Designing a Minibinder Against a DUF3347 Protein

The surface covered on this target, a DUF3347 domain-containing protein from Chitinophagaceae, has two parts. Near the N-terminus lie a hydrophobic helix and an acidic loop, while loops near the C-terminus offer methionines and a proline among charged side chains.

The target sequence is: MKQLFPGLLIALSIILYSCGENASTAKKEQSSAEQAAPEEATEVKQVKASFTNVDANAMAYIKKITDNYLQIKNALTAGKATDAGDAAKNMGEAIKGFDKSLLSADQKKAYDVQEAGLKENAEHIANSTNDIEHQRERFSNMSEGMYALVKAFGGGKTLYHDHCPMAKDGKGAMWLSETKEIKNPYFGTKMMECGSVEEEIQ

The starting binder, 85 residues long, is: DPDLERQRKENYINLYKALMRFLDRLAEAKGKESDDLEVKVISFRNYRVQVSSGILLVLVAEFEIDGVRYAAIVVGEEVTIFEVQ

Folding the sequences together gives this model.
Amino acid sequence: MKQLFPGLLIALSIILYSCGENASTAKKEQSSAEQAAPEEATEVKQVKASFTNVDANAMAYIKKITDNYLQIKNALTAGKATDAGDAAKNMGEAIKGFDKSLLSADQKKAYDVQEAGLKENAEHIANSTNDIEHQRERFSNMSEGMYALVKAFGGGKTLYHDHCPMAKDGKGAMWLSETKEIKNPYFGTKMMECGSVEEEIQ
Amino acid sequence: DPDLERQRKENYINLYKALMRFLDRLAEAKGKESDDLEVKVISFRNYRVQVSSGILLVLVAEFEIDGVRYAAIVVGEEVTIFEVQ
């Protein structure tokens, strides 16, 4: 049970009390505070990949791309810029080696939409081992492309879509993870647990 | 709704700025670097509050920093961070 929920009702009542001081005013303000509604849902959505007929060898390539993405994530979580660069180089090699002739026309179209951006962001992460903040910026863009890719094909394993609203200077950012445990790649140890799981992608 | 989206973005940006300054001051008071503070995020959530001028988003956040609980209340540029029990 989240401990903030009872504190939220008290906090909202306190805010609304700034306008009134008697028992009937307090009841009205307490009633108004109880009408406050959460803006965002907290339920984890279950998602299945759009394509259900991907060639097994093609899925092996996609899983290799996914696994290297996850190594970048884990390196950024640990604050290890060199490791993030090495994993990104391996991801770029996996993308280059992908035999796209294994994909149907519709599948190839969906893959091609994401390929250039993923390759470009991988190159920038690999070449920025002296600047972890630049790597994290590129990783945010890479994560958007990976999300589109795994929504279409799956990642070759169960993945979680995570979001931290304070990443990127409060603009928010998402990533994919292999477990439900939140380990934030944008903040590392400064705010390791900033985030929540929004989707489970099979 | 563009106005709610603007408020949401502003609330998170202002929370981020205020929290980073708070962590820096807290680390300095403890003789630590801010990267050495153990920060656990418990929750972030905007709440819609009906006021006479429309819908106001109030961002409420809860943290644990080196085992001590804190809350933040954010309305636009007004950010209050305080210790809770």

All structures and binding effects described here come from computation, and none has been measured. Each mutant is made from the working design, the best so far, and compared with it. Residues belong to the binder unless marked as the target's.

What does Tyr47 to Leu do in the first strand? Predicted binding is about unchanged, so the starting design stays. Leucine still rests against target Pro38 but loses target Leu8 as the binder shifts, suggesting that this reach of the ring is dispensable.

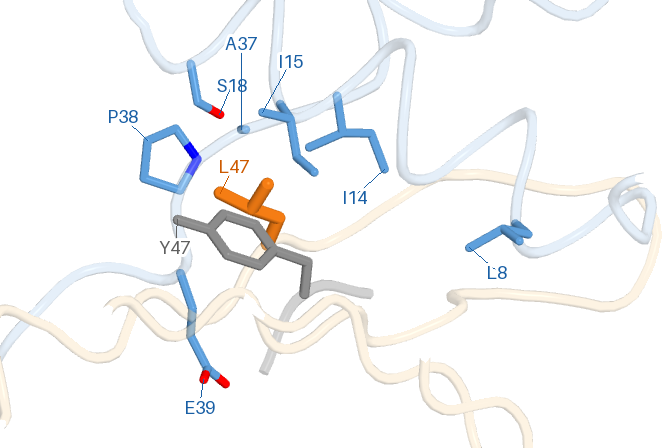
Tyr47 to Leu is shown near target Leu8 and Pro38, with the old side chain gray, the new one orange and target residues blue. The close-ups each come from a single predicted structure, whose polar contacts are dashed; some don't hold up in repeat predictions, and the text doesn't count them.

What about the loop swaps Asp35 to Arg and Leu37 to Thr? The modelled interface improves, and both enter the working design. Asp35's salt bridge to target Lys190 goes, and the new residues only graze that lysine. However, Met20 now packs against it, Ser34 makes a backbone hydrogen bond to it, and Glu38 meets target Thr189. These gains may outweigh the lost charge pair.

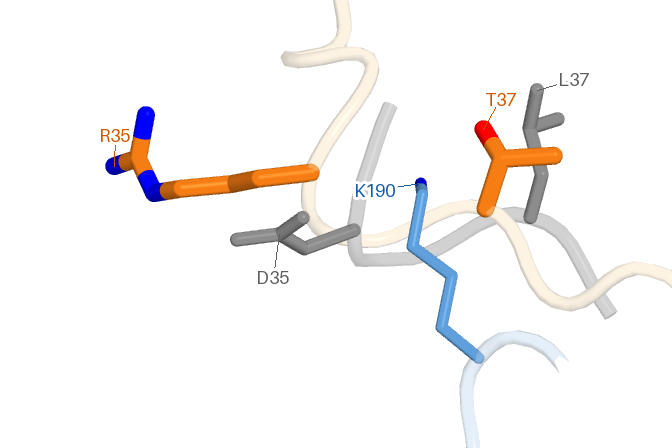
Asp35 to Arg and Leu37 to Thr appear beside target Lys190, with the old binder overlaid on the new pose.

Does Glu38 to Gln matter in the same loop? The predicted effect is neutral, and the swap is left out. The amide lies against target Thr189 as the acid does, so this contact seems not to need a charge. The binder moves, separating Tyr47 and Ile73 from target Leu8 and Ile15, respectively.

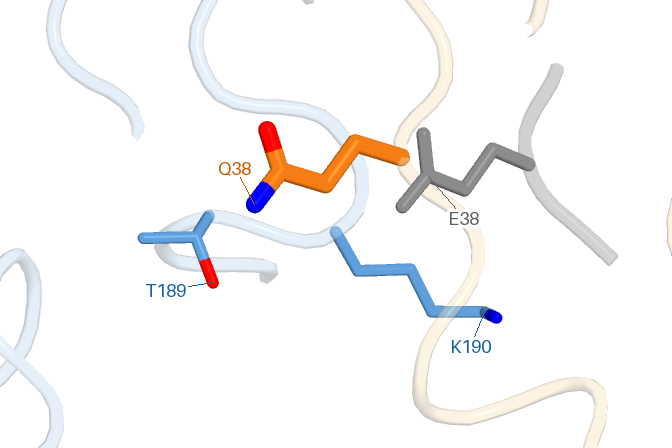
Glu38 to Gln is shown with target Thr189 and Lys190.

How do Val58 to Met and Phe82 to Tyr fare in the second and fourth strands? This mutant is predicted to bind worse. Position 58 trades target Leu12 for target Leu8 and Ala11, while position 82 leaves target Ala11 and Ile15 for target Gly7. A longer chain and a more polar ring may together fit the hydrophobic helix less well.

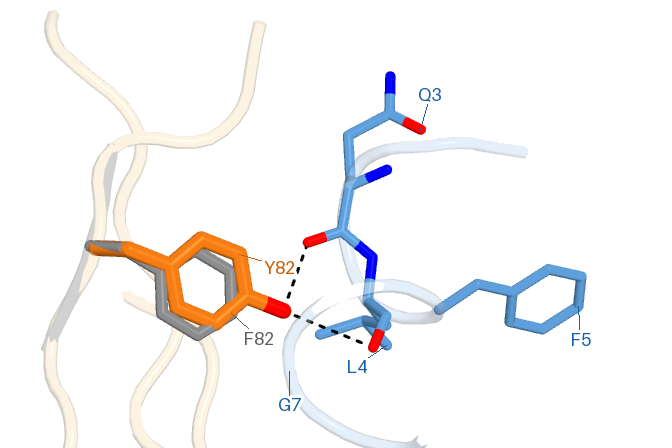
Phe82 to Tyr appears near target Leu4 and Gly7, with the old binder overlaid on the new pose.

What follows from Leu4 to Tyr in the first helix and Arg69 to Asp in the third strand? Predicted binding is reduced. Neither original residue has a steady partner, whereas Tyr4 brushes target Glu39 and Asp69 forms a salt bridge with target Lys2. That gain may be offset as Met20, Glu38 and Arg45 lose their packing against the target's loops.

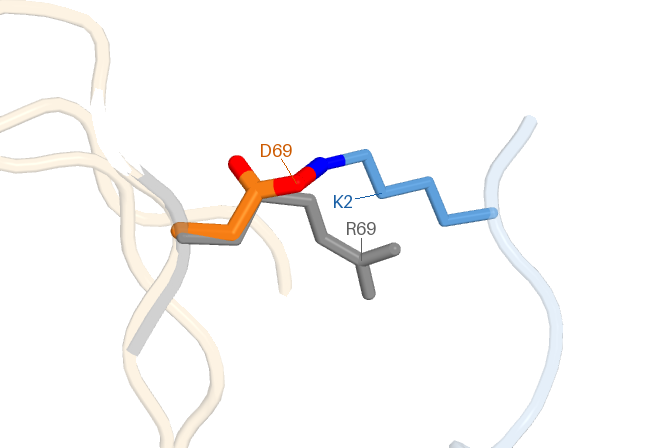
Arg69 to Asp appears beside target Lys2, with the old binder overlaid on the new pose.

How does the first helix take Ile13 to Ser and Met20 to Gln? The modelled interface deteriorates sharply. Packing against target Gly170 and Lys190, respectively, fades to glancing contact, and Ser34 loses its hydrogen bond. Nonpolar bulk probably matters at one or both positions.

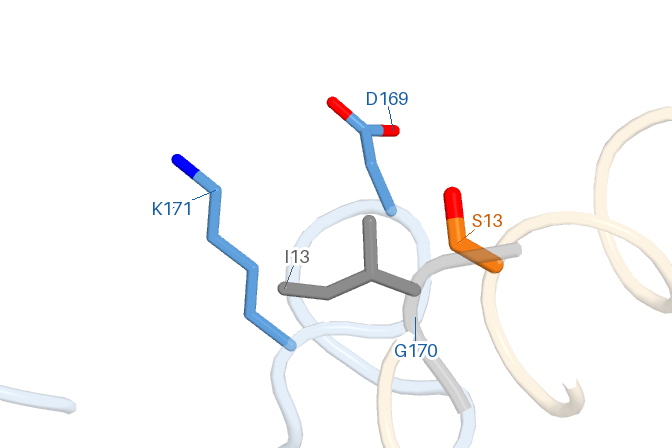
Ile13 to Ser is shown with target Asp169, Gly170 and Lys171.

What happens with Tyr16 to Phe in that helix and Val39 to Thr in the loop? The predicted effect is strongly negative. In the working design, Tyr16 hydrogen-bonds to target Asp169, and Val39 lies against target Met191. Phenylalanine lacks the hydroxyl, and threonine brings polarity to a greasy contact, but the mutant cannot be placed reliably, so both explanations are tentative.

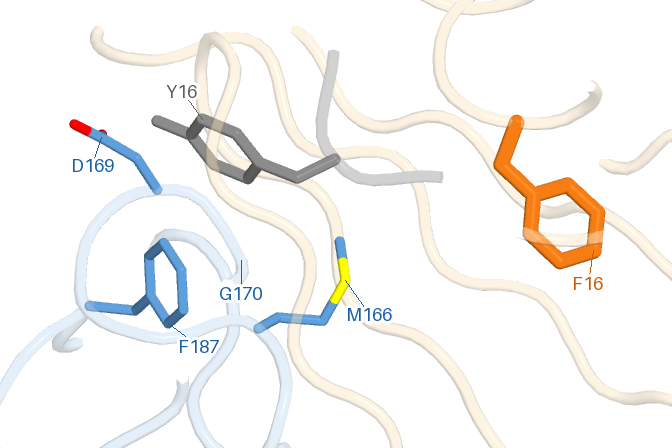
Tyr16 to Phe is overlaid on the earlier pose, among target Met166, Asp169, Gly170 and Phe187.

And if Val39 to Thr comes with Arg8 to Gly in the first helix? Predicted binding is greatly reduced. Thr39 keeps valine's packing and its backbone bond to target Lys190, but Gly8 loses the salt bridge to target Glu39 and may loosen the helix. The binder shifts, and Ser34 and Glu38 lose contacts. Either swap could be responsible.

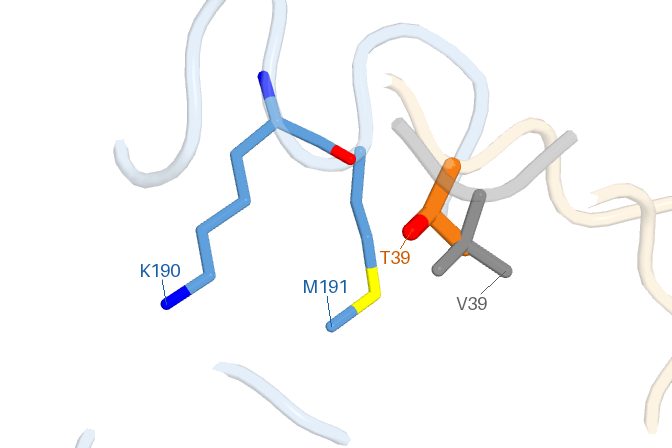
Val39 to Thr is shown with target Lys190 and Met191.

What comes of Glu38 to Val in the loop and Asn46 to Arg in the first strand? This mutant is predicted to bind better and becomes the working design. Arg46 keeps the backbone bond to target Glu39 and adds a salt bridge to it, a plausible source of the gain. Val38 only skims target Thr189, but in the shifted pose Ile13 reaches target Lys171 and Phe44 reaches target Cys194.

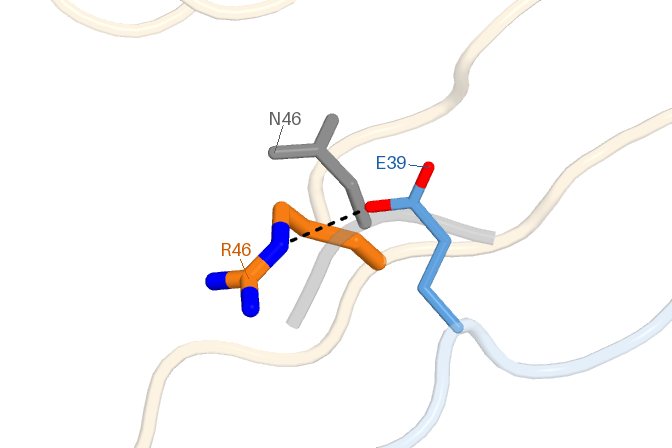
Asn46 to Arg is shown with target Glu39.

Do Ile13 to Leu and, in the first strand, Arg45 to Phe make a difference? The modelled interface deteriorates greatly. Leu13 retains target Gly170 but loses target Lys171, and position 45 has no lasting partner either way. The binder moves, costing Phe44 and Arg46 some packing. Isoleucine's shape may matter, although this pair does not isolate it.

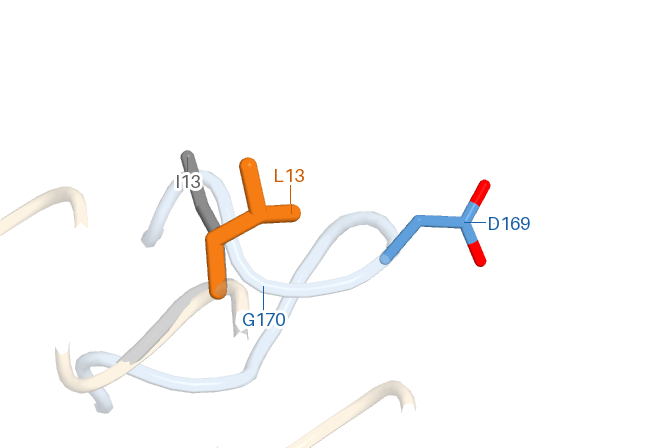
Ile13 to Leu appears near target Asp169 and Gly170, with the old binder overlaid on the new pose.

What is the effect of Arg8 to Gln with Arg35 to Ser? Predicted binding is reduced. Position 8 gives up its salt bridge, while position 35 remains at the fringe of target Lys190. The pose changes, breaking hydrogen bonds from Tyr16 to target Asp169 and from Thr37 to target Lys190, which may contribute.

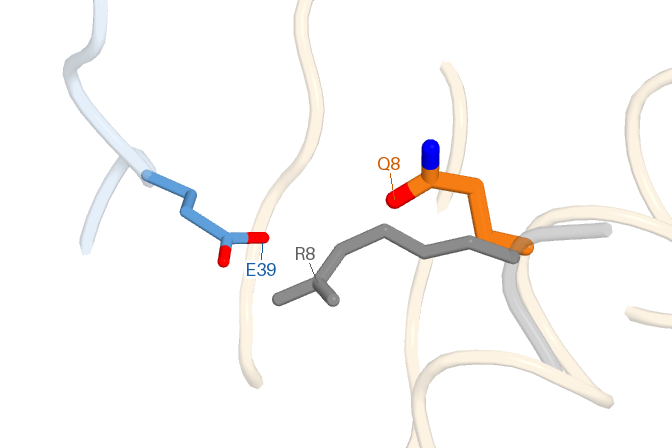
Arg8 to Gln is shown with target Glu39.

How about Arg8 to Asp with Val39 to Ala? The mutant is predicted to bind far worse. Aspartate cannot replace arginine's bridge to the acidic target Glu39. Alanine, perhaps too small, loses the packing against target Met191, and positions 34, 37 and 39 all lose their backbone bonds to target Lys190.

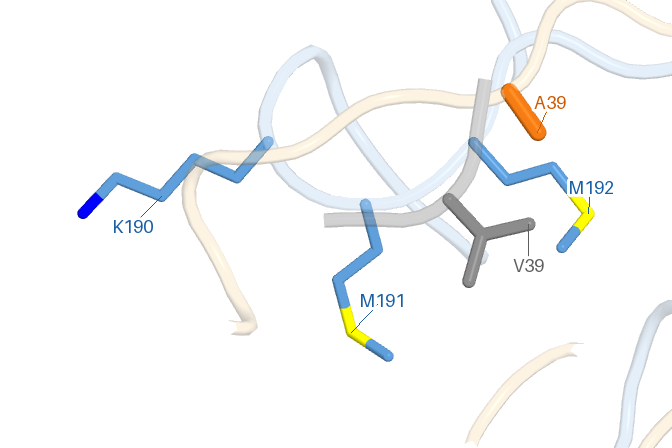
Val39 to Ala is shown with target Lys190, Met191 and Met192.

What does Arg8 to Leu do alongside Arg35 to Lys? Predicted binding holds about level, and the working design stays. Lys35, like arginine, only brushes target Lys190. Leu8 loses the bridge to target Glu39, which suggests that this bridge is not essential and may not alone explain the earlier losses.

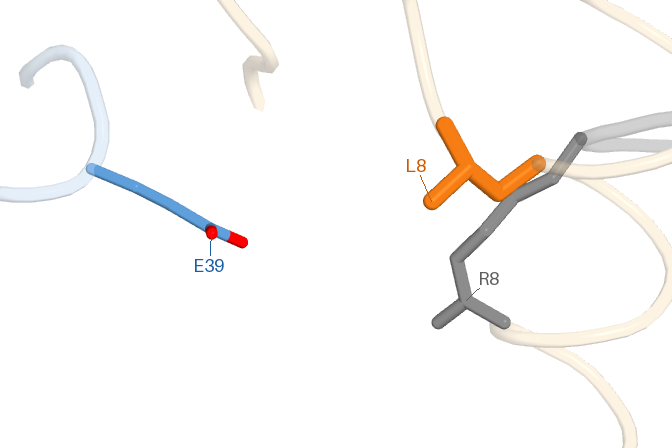
Arg8 to Leu is shown with target Glu39.

How do the first and third strands respond to Arg48 to Thr and Ile73 to Met? The predicted effect is negligible, and neither is kept. Thr48 loses the packing and salt bridge with target Glu39 but preserves the backbone bond to target Ala37, which needs no particular side chain. Position 73 exchanges target Leu12 for the equally hydrophobic target Leu8.

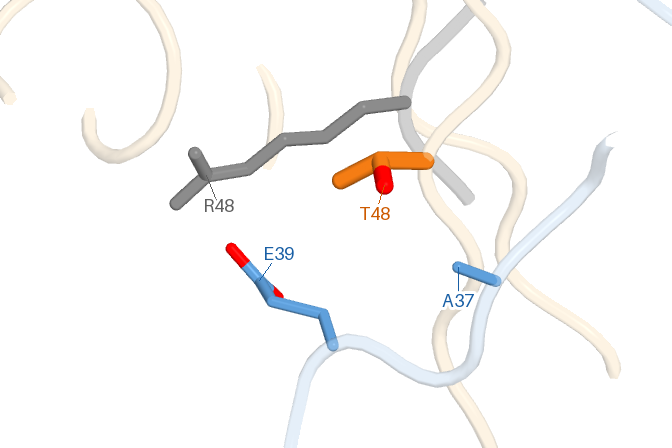
Arg48 to Thr is shown with target Ala37 and Glu39.

Does Glu78 to Arg in the fourth strand change anything? The modelled interface is about as good as before, so glutamate stays. The side chain moves from target Phe5 to target Cys19. Neither partner is charged, which may explain why the reversal is tolerated.

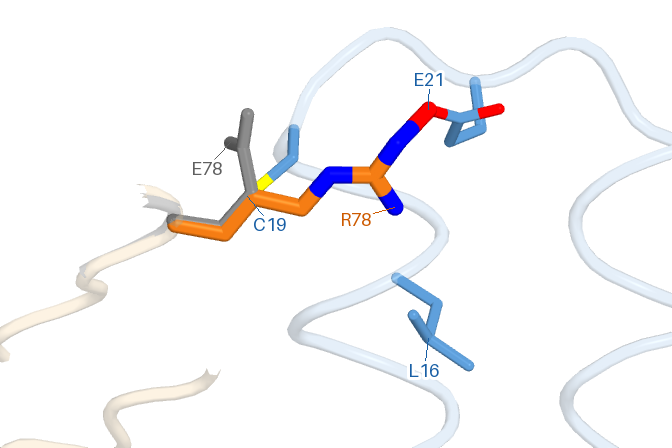
Glu78 to Arg appears near target Leu16, Cys19 and Glu21, with the old binder overlaid on the new pose.

How does Arg8 to Tyr fare with Val39 to Met? The modelled interface deteriorates severely, and both swaps are left out. Tyr8 replaces the salt bridge to target Glu39 with a hydrogen bond and packing. Met39 loses valine's backbone bond to target Lys190 and only skims target Met191, Met192 and Glu193. In the shifted pose, Arg46 gains a salt bridge to target Glu40, but Ser34 and Thr37 also lose their bonds to target Lys190. Methionine may be too long to let the loop lie close, although the two swaps cannot be separated here.

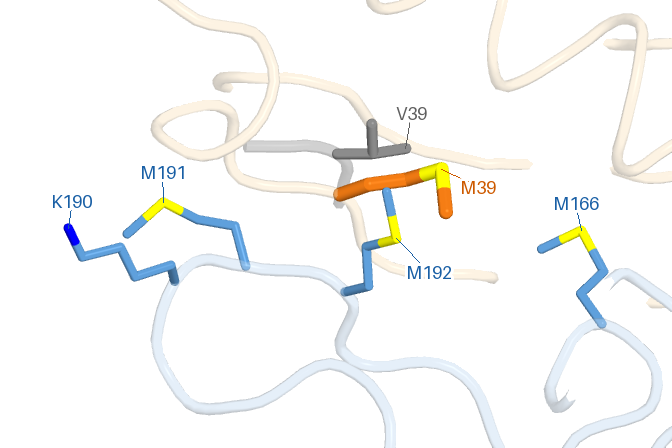
Val39 to Met is shown with target Met166, Lys190, Met191 and Met192.

What does Ile13 to Arg do alone? Its predicted effect is negative. Isoleucine sits against target Gly170 and Lys171, whereas arginine only grazes target Asp169 and Gly170 and forms no salt bridge. Although packing is gained elsewhere, this spot appears to prefer isoleucine's compact, branched shape.

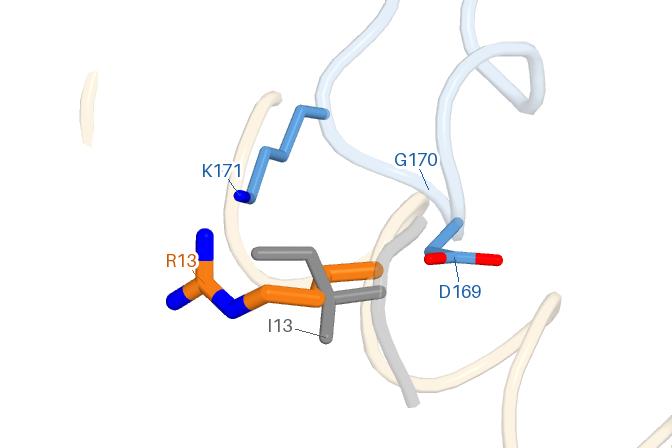
Ile13 to Arg is shown with target Asp169, Gly170 and Lys171.

What happens with Val41 to Arg in the loop? Predicted binding is improved, and the swap is kept. Valine's packing against target Cys194 gives way to a backbone hydrogen bond with target Glu193. As the binder resettles, Ile42 meets target Met191 and Cys194, and Leu19 meets target Met166. The benefit probably comes from this wider fit, since Arg41 makes no salt bridge.

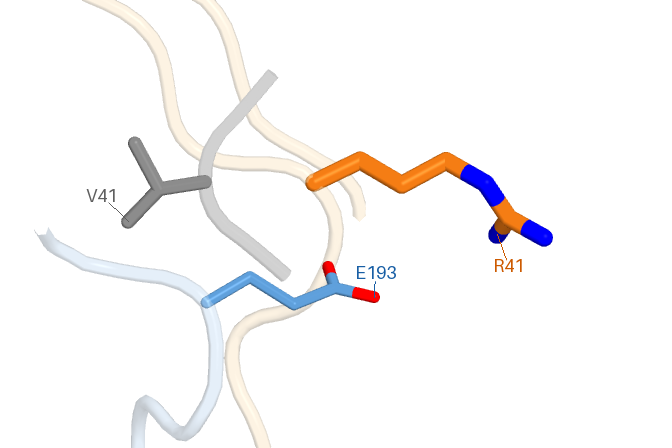
Val41 to Arg appears beside target Glu193, with the old binder overlaid on the new pose.

The best design overall carries Asp35 to Arg, Leu37 to Thr, Glu38 to Val, Val41 to Arg and Asn46 to Arg. It is predicted to bind far better than the start, with a confidently modelled interface.

Its sequence is: DPDLERQRKENYINLYKALMRFLDRLAEAKGKESRDTVVKRISFRRYRVQVSSGILLVLVAEFEIDGVRYAAIVVGEEVTIFEVQ

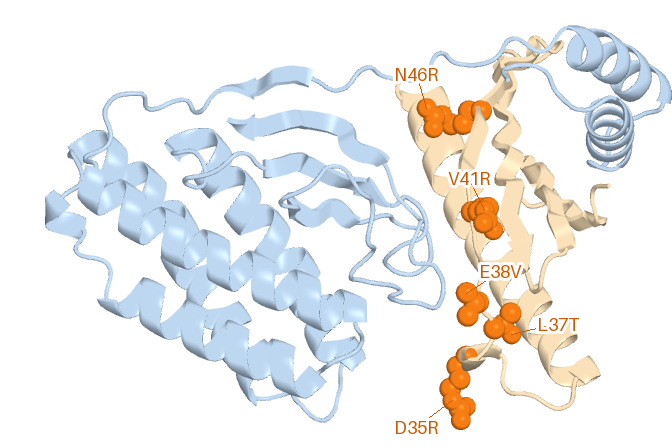
The whole final complex shows the target in pale blue and the binder in pale orange, with side chains that differ from the start as orange spheres.

The predictions favor a binder whose loop lies closely along target Lys190 to Cys194, with backbone hydrogen bonds from Ser34, Val39 and Arg41 and hydrophobic packing from Val39 and Ile42. Valine is the safest choice at 39: smaller, longer and more polar replacements all accompany large predicted losses, though always with a second swap. On the first helix, the models favor Ile13 against target Gly170 and Lys171, and Tyr16 with its ring on target Met166 and a hydrogen bond to target Asp169. They argue against serine, arginine and even leucine at 13, although only arginine is tested alone.

Toward the target's N-terminus, the favored design pairs the backbones of positions 46 and 48 with target Glu39 and Ala37, and offers that glutamate a positive charge from Arg46. Nonpolar Leu56, Val58, Val60, Ile73 and Val75 cover the hydrophobic helix, where Met58 together with Tyr82 is best avoided. Positions 47, 48 and 78 tolerate the swaps tried. Overall, the predictions favor preserving loop packing and backbone bonds over adding a salt bridge at their expense.